The target is the chemotaxis protein CheW from bacteria, and the binder is a 72-residue minibinder.

CheW sequence (possibly one domain of the protein): MNAVVQTRPHLPAVAPTHAVAVREEPTQYLTFQLAGESFAIGILSIKEIIEYHTLTEVPMMPASVRGVINLRGAVVPVMDLLARFGRPSSEVTKRTCIVIVEIEADEERQVIGVVVDAVNEVLDIDAADIEPPPSFGANIRTDFIQGMGKVKGKFVILLNVHQVLSIDDLQAATAATKENGQHL
Starting binder sequence: PSREEKFKIIREALIEYFREYGYSEEDTQRYANLFEEAGKAGYLIDDALEIVAEEAGMMAVRLMVVVKKLGL

Backbone model:
Amino acid sequence: MNAVVQTRPHLPAVAPTHAVAVREEPTQYLTFQLAGESFAIGILSIKEIIEYHTLTEVPMMPASVRGVINLRGAVVPVMDLLARFGRPSSEVTKRTCIVIVEIEADEERQVIGVVVDAVNEVLDIDAADIEPPPSFGANIRTDFIQGMGKVKGKFVILLNVHQVLSIDDLQAATAATKENGQHL
Amino acid sequence: PSREEKFKIIREALIEYFREYGYSEEDTQRYANLFEEAGKAGYLIDDALEIVAEEAGMMAVRLMVVVKKLGL
């Protein structure tokens, strides 16, 4: 008779039930570059990524709004994230993209584009690898930061898209463009 | 869904994506077929997407966002 030696794990003995549990998993992020720094947005807020192309300027837009685009017949405002952060804008290159984000504000869904210098990848960031926003030393308003994700020994700034993209004049600028009958 | 079903769903999403972004029907079908062939060869979905993105002259991350949002 061969003796079988078993080591028991220290894990709880509670077995999962057979019931189907619905779990939300906002652990997937699109990473991208702005002025040499790494940022990320949760992919559930992202509709798509498009190549940068010339925007239509709209009068009286906030400084952080670079213009608008025609996205399959819809007028979509495009934000300059660096300007939103109070920083100089980057030059447009062949790697420049517009990330199309959808958020809910005032019980309405808003679709907003953001200009980024380059997109990197979609990756998982475990909650255990997310630290609170820094108390100081950040050059970006803390309410724009969801957290700091640790990825391969480096930090990625996880953006709070509802705060970053919450500009009162965005809705007015989009409405004015549609009312004036501008073609895009 | 099974591996084969996942590849079928993704193939259709890629066709819609390439048509929307102005690729010719010939190129759209060529890229969709390349994805399918990579799947038959046993490539992981992400690796198959890398192969397609390279052939289409684009960043794989653009396709990966499309596919990840399918929830497969």

Nothing here has been measured in a lab: the structures are computed, and each effect is called from how a structure prediction model rates the interface.

## K69Q

The first replacement is at Lys69, near the end of helix 4, the binder's last helix. It becomes glutamine, which is still polar but no longer charged. The model does not place the starting design on CheW with any confidence, so we cannot say what Lys69 touches.

What the K69Q variant does to predicted binding, relative to the starting design, is reduce it. Gln69 has no trustworthy placement either, so the contacts explain nothing. The loss of a positive charge is a plausible reason, but only an inference. The starting design remains the best design so far.

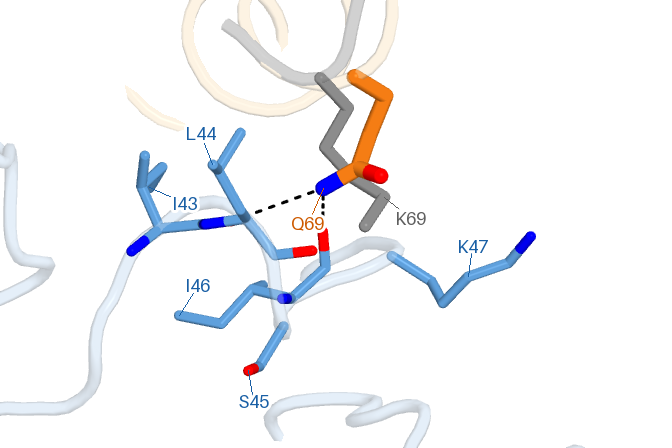
Close-up of K69Q, with the old binder laid onto the new pose: old side chain gray, new one orange, and the target's residues, among them Ile43, Leu44 and Ile46, blue. Dashes in these pictures mark polar contacts in a single prediction; the text counts only contacts that most of the models share.

## M59F

Met59 lies in the loop just before helix 4. Here it becomes phenylalanine, which trades a flexible, greasy side chain for a rigid aromatic ring. With the starting design still lacking a reliable pose, the contacts of Met59 are unknown.

Given M59F, the model would expect binding that is diminished. The new design is not placed reliably, so there are no contacts to compare. One possibility is that a stiff ring is harder to accommodate here than a pliable methionine. The starting design is kept.

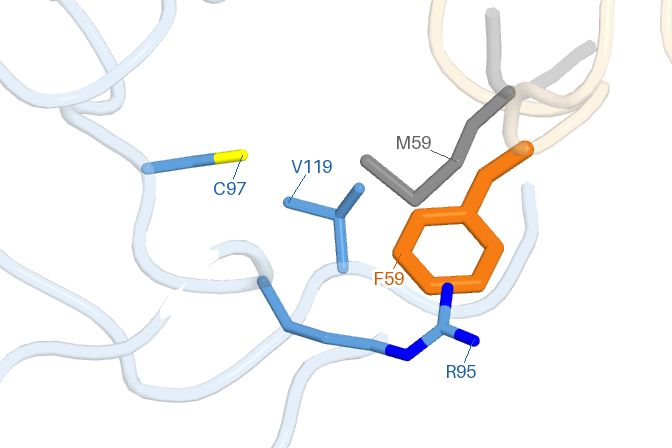
Close-up of M59F with the target residues Arg95, Cys97 and Val119.

## K68L

Lys68 is next to Lys69 in helix 4. The replacement is leucine, which removes a charge and puts a hydrophobic side chain in its place. What Lys68 does at the interface is, again, not something the model can show with confidence.

Introducing K68L into the binder decreases its predicted affinity for the target. No dependable contact appears for Leu68. A greasy side chain may simply be unwelcome at this position, though the structure does not demonstrate it. The starting design still stands.

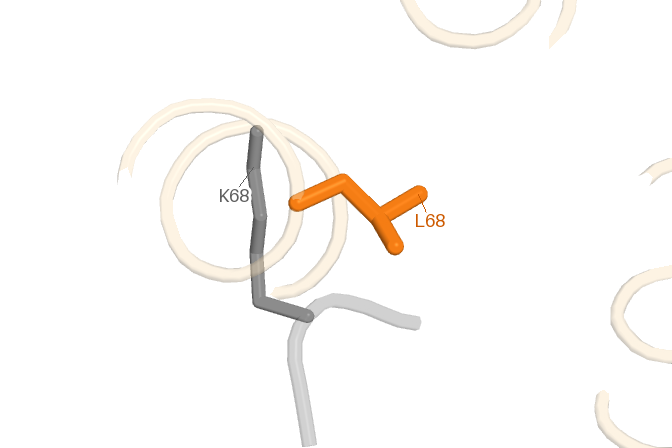
Close-up of K68L, with the old binder laid onto the new pose and no target residue close enough to be drawn.

## V61H+R62Y

This design carries two replacements side by side near the start of helix 4. Val61, small and hydrophobic, becomes histidine, and Arg62, long and positively charged, becomes tyrosine. Neither original residue has a contact we can trust at this stage.

Judged against the best design so far, the V61H+R62Y variant's predicted hold on the target is looser. The pose remains uncertain. The pair swaps a compact greasy side chain for a polar ring and gives up a full positive charge, and either change could be responsible. Since they were made together, the result cannot be divided between them. The pair is not carried forward.

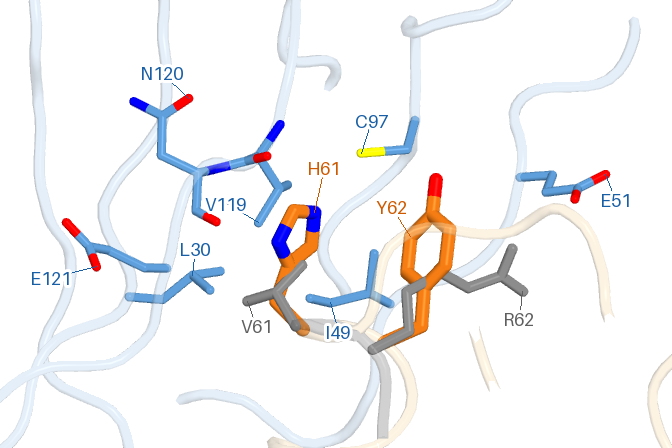
Close-up of V61H+R62Y with target residues including Ile49, Glu51, Val119 and Glu121.

## V61T

Val61 is now replaced alone, by threonine. The two side chains are close in size and shape, but threonine carries a hydroxyl group where valine has a methyl. The starting design still offers no reliable contacts for Val61.

What the V61T variant does to predicted binding, relative to the best design so far, is essentially nothing. Thr61 has no confident placement, so the contacts are silent. The near-identical size of the two side chains would fit with so small an effect. With no gain to keep, the starting design remains the reference.

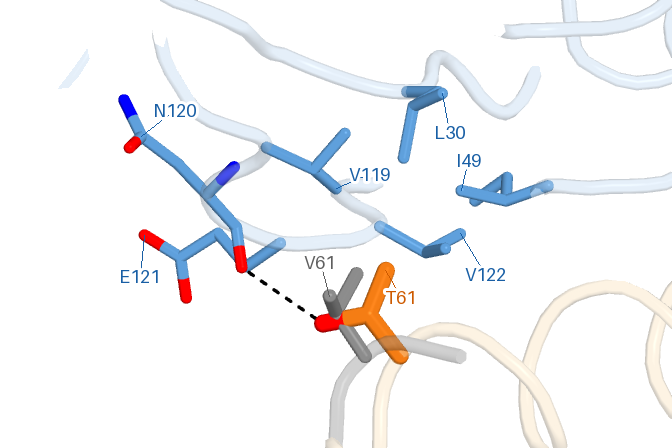
Close-up of V61T with target residues including Ile49, Val119, Glu121 and Val122.

## K68N

Position 68 comes up again, this time with asparagine. Like leucine, asparagine removes the positive charge of Lys68, but it stays polar and is shorter than lysine. The old contacts are as uncertain as before.

Given K68N, the model would expect binding that is practically unaltered. Asn68 is not reliably placed. As an inference, the charge on Lys68 seems to contribute little, since a neutral polar residue does about as well. The starting design is retained.

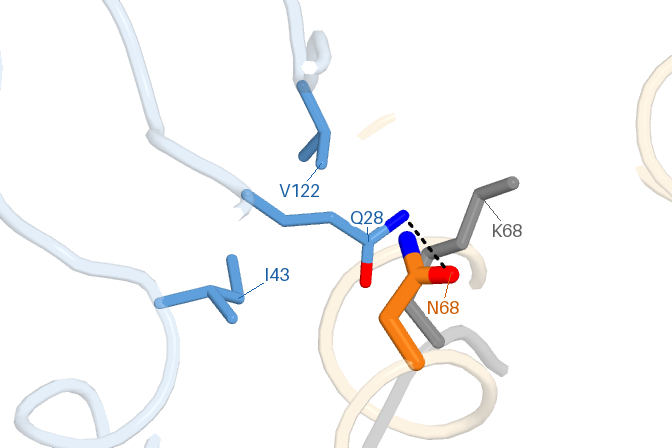
Close-up of K68N with the target residues Gln28, Ile43 and Val122.

## K68G

The replacement at position 68 is now glycine, which removes the side chain altogether. Lys68 itself still has no contact that the model supports with confidence.

Introducing K68G into the binder greatly increases its predicted affinity for the target. The binder now has a pose the model trusts, in which Gly68 comes only lightly up against Gln28 and Ile43 of CheW. Contacts that slight do not account for so large a gain. Perhaps removing the bulk lets the helix sit closer to the target, but that is an inference. K68G is carried forward, and this is the new best design so far.

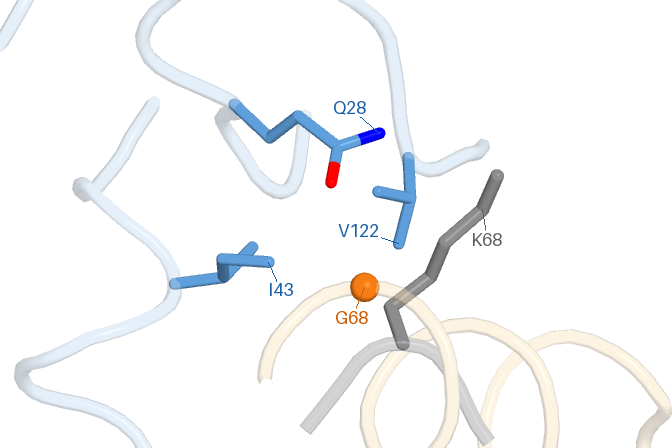
Close-up of K68G with the target residues Gln28, Ile43 and Val122.

## R62I+K69V

With a trusted pose, the old contacts can be read. In helix 4, the side chain of Arg62 hydrogen-bonds to the backbone of the target's Ile49 and packs against that residue. The side chain of Lys69 hydrogen-bonds to the backbone of the target's Ile46. This design replaces Arg62 with isoleucine and Lys69 with valine.

Judged against the best design so far, the R62I+K69V variant's predicted hold on the target is far looser. The confident pose is gone, and with it any contact we could assign to Ile62 or Val69. Purely hydrocarbon side chains cannot make the hydrogen bonds that Arg62 and Lys69 made, which is a likely reason. How much each replacement costs cannot be told from the pair. The K68G design stays in place.

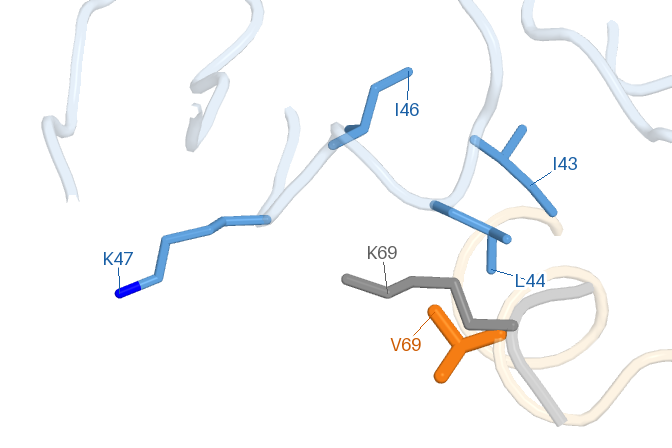
Close-up of K69V from the R62I+K69V design, laid onto the earlier design's pose, with the target residues Ile43, Leu44, Ile46 and Lys47.

## E20D

Glu20 lies in helix 1 and forms a salt bridge with the target's Arg72. Aspartate keeps the negative charge but is one carbon shorter.

What the E20D variant does to predicted binding, relative to the best design so far, is next to nothing. Even so, the pose shifts, and Asp20 holds no steady contact with CheW. The shorter side chain may not reach Arg72. If so, the salt bridge was adding little to the predicted binding. The K68G design remains the one to beat.

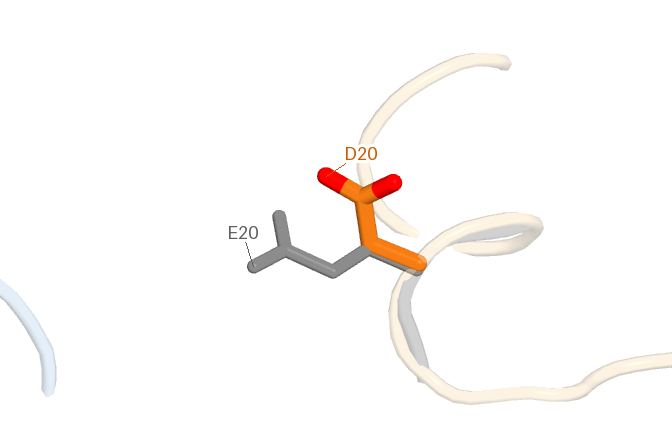
Close-up of E20D, with the old binder laid onto the new pose and no target residue close enough to be drawn.

## V65M

Val65, in helix 4, packs against the target's Ile46. The replacement is methionine, which is also hydrophobic but longer and more flexible.

Given V65M, the model would expect binding that is diminished. This happens even though Met65 touches more of the target, packing on Ile43, Ile46, Glu48 and Ile49. The contact list therefore does not explain the loss. The extra length may be awkward to fit where a compact valine sat comfortably, but that is a guess. Val65 is kept.

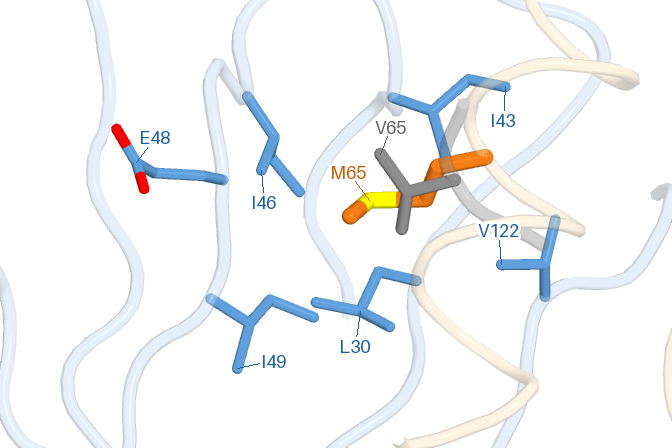
Close-up of V65M with target residues including Ile43, Ile46, Glu48 and Ile49.

## K69L

Lys69 is now replaced on its own, by leucine. In the best design so far, its side chain hydrogen-bonds to the backbone of the target's Ile46.

Introducing K69L into the binder sharply decreases its predicted affinity for the target. The confident pose disappears, so Leu69 has no contacts to report. Leucine is of fair size but has no polar group, so it cannot replace the hydrogen bond, and this is the likeliest reason. Here the cost belongs to position 69 alone. Lys69 stays.

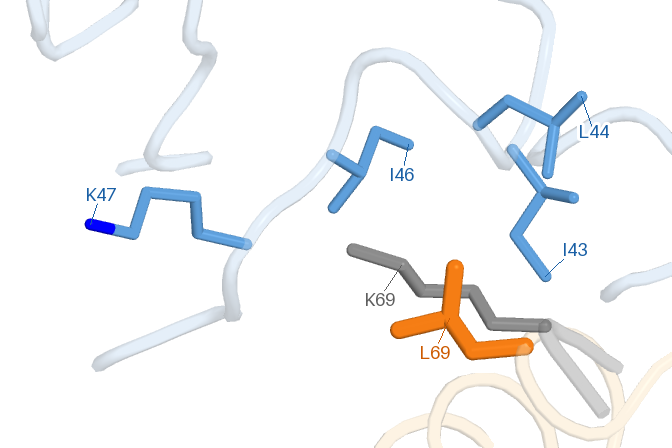
Close-up of K69L with the target residues Ile43, Leu44, Ile46 and Lys47.

## Y21R

Tyr21, in helix 1, hydrogen-bonds to the target's Glu48 and packs against it. The replacement is arginine, which gives up the aromatic ring for a long, positively charged side chain.

Judged against the best design so far, the Y21R variant's predicted hold on the target is much firmer. Arg21 forms a salt bridge with Glu48, although it also sits close to the target's Arg72, which has the same charge. The likely reason is that a positive charge suits an acidic partner better than a neutral tyrosine does, enough to outweigh the unfavorable neighbor. Y21R joins K68G in the new best design so far.

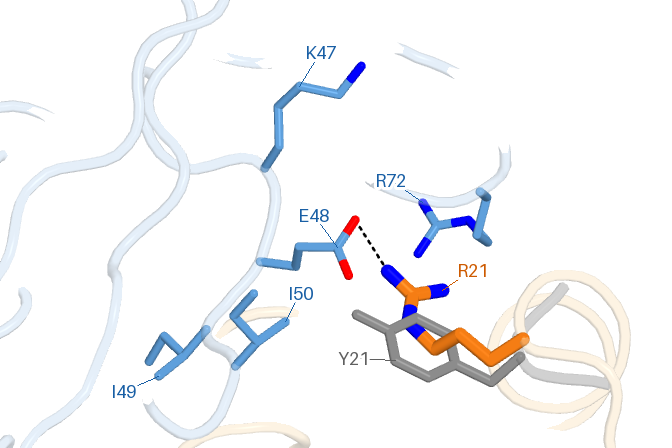
Close-up of Y21R with target residues including Glu48, Ile49 and Arg72.

## V65Y

Val65 still packs against the target's Ile46. This time it is replaced by tyrosine, a much larger aromatic residue with a polar hydroxyl.

What the V65Y variant does to predicted binding, relative to the best design so far, is reduce it severely. The model no longer places the binder with confidence, so Tyr65 has no contacts to examine. Its bulk is the probable problem, which would agree with the poorer result for the longer methionine. The valine is retained.

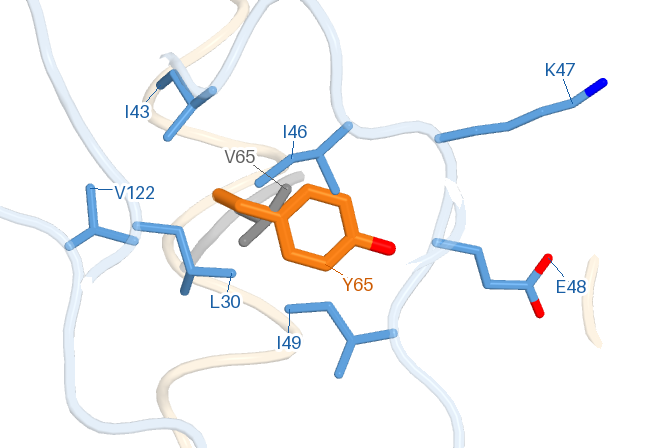
Close-up of V65Y with target residues including Ile43, Ile46, Glu48 and Ile49.

## R62K+K69R

This design exchanges one basic residue for another at two positions in helix 4. Arg62, which hydrogen-bonds to the backbone of the target's Ile49 and packs on that residue, becomes lysine. Lys69, which packs on Ile43 and hydrogen-bonds to the backbone of Leu44 and Ile46, becomes arginine.

Given R62K+K69R, the model would expect binding that is improved. Lys62 still packs on Ile49 and now forms a salt bridge with the target's Glu51. Arg69 keeps the hydrogen bonds to the backbone of Leu44 and Ile46 and packs on Ile46 instead of Ile43. Elsewhere, the binder's Met59 loses its packing on Val119. The new salt bridge is a reasonable explanation, but the two replacements were never tested apart. Both are carried forward in the new best design so far.

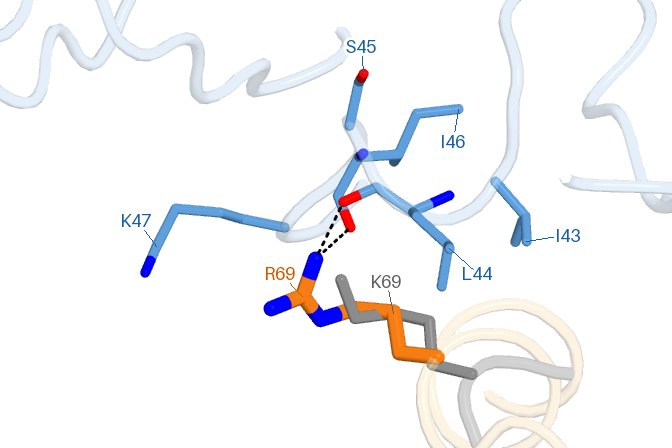
Close-up of K69R from the R62K+K69R design with target residues including Ile43, Leu44 and Ile46.

## V61Y

Val61 now has clear contacts: it packs against Ile49, Val119 and Glu121 of the target. The replacement is tyrosine, far larger and aromatic.

Introducing V61Y into the binder decreases its predicted affinity for the target. Tyr61 still packs on Ile49 and Val119 but no longer on Glu121, and the pose shifts. The binder's Arg69 gains a salt bridge with the target's Glu102, while Met59 loses its packing on Cys97 and Lys62 its packing on Ile49. The larger ring probably disturbs its neighbors more than it helps. Val61 stays.

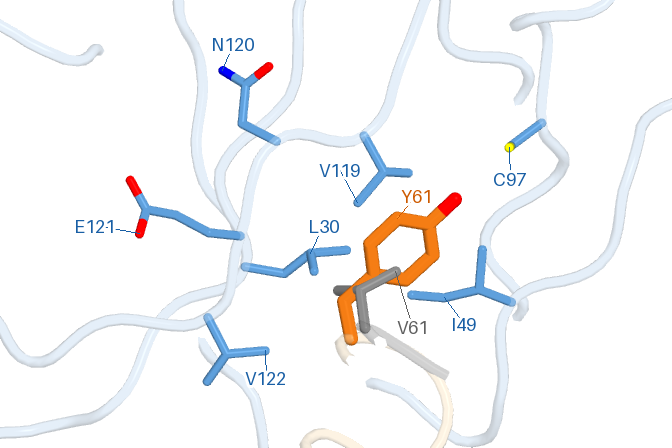
Close-up of V61Y with target residues including Ile49, Cys97, Val119 and Glu121.

## The best design overall

The best design is the one carrying K68G, Y21R, R62K and K69R. Its predicted binding is far better than that of the starting design, and its computed interface is confident.

Final binder sequence: PSREEKFKIIREALIEYFRERGYSEEDTQRYANLFEEAGKAGYLIDDALEIVAEEAGMMAVKLMVVVGRLGL

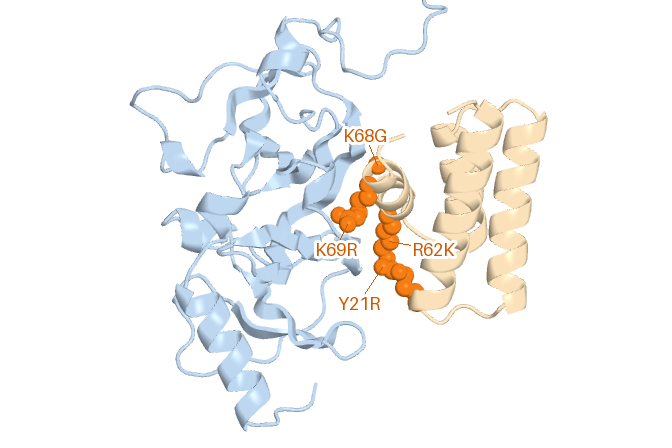
The whole final complex, with the target pale blue, the binder pale orange, and the side chains that differ from the start shown as orange spheres.

## What CheW wants from a binder

The predictions favor a binder that lays helix 4 along a greasy strip of CheW and ties down its edges with positive charge. Val61, Met64 and Val65 supply the hydrophobic contacts, reaching Ile43, Ile46, Ile49, Val119 and Val122 between them. Compact side chains are favored at 61 and 65. Threonine matches valine at 61, though that was seen only before there was a reliable pose, while tyrosine is worse. At 65, methionine is worse and tyrosine much worse. Met64 was never varied. Met59, in the loop, packs on Glu51 and Cys97, and phenylalanine looks poorer there.

Positive charge belongs at three positions. Arg21 pairs with Glu48, a clear predicted gain over tyrosine. Lys62 pairs with Glu51, and Arg69 hydrogen-bonds to the backbone of Leu44 and Ile46. Position 69 needs a basic side chain: glutamine is worse and leucine far worse. Whether arginine really beats lysine there, or lysine beats arginine at 62, remains open because those replacements came together.

Position 68 favors no side chain at all. Glycine is far better than lysine, asparagine makes no difference and leucine is worse, although the contacts do not show why. Glu20 can be shortened to aspartate at no predicted cost, so its salt bridge with Arg72 seems dispensable.

The things to avoid are large side chains at 61 and 65, and uncharged ones at 69.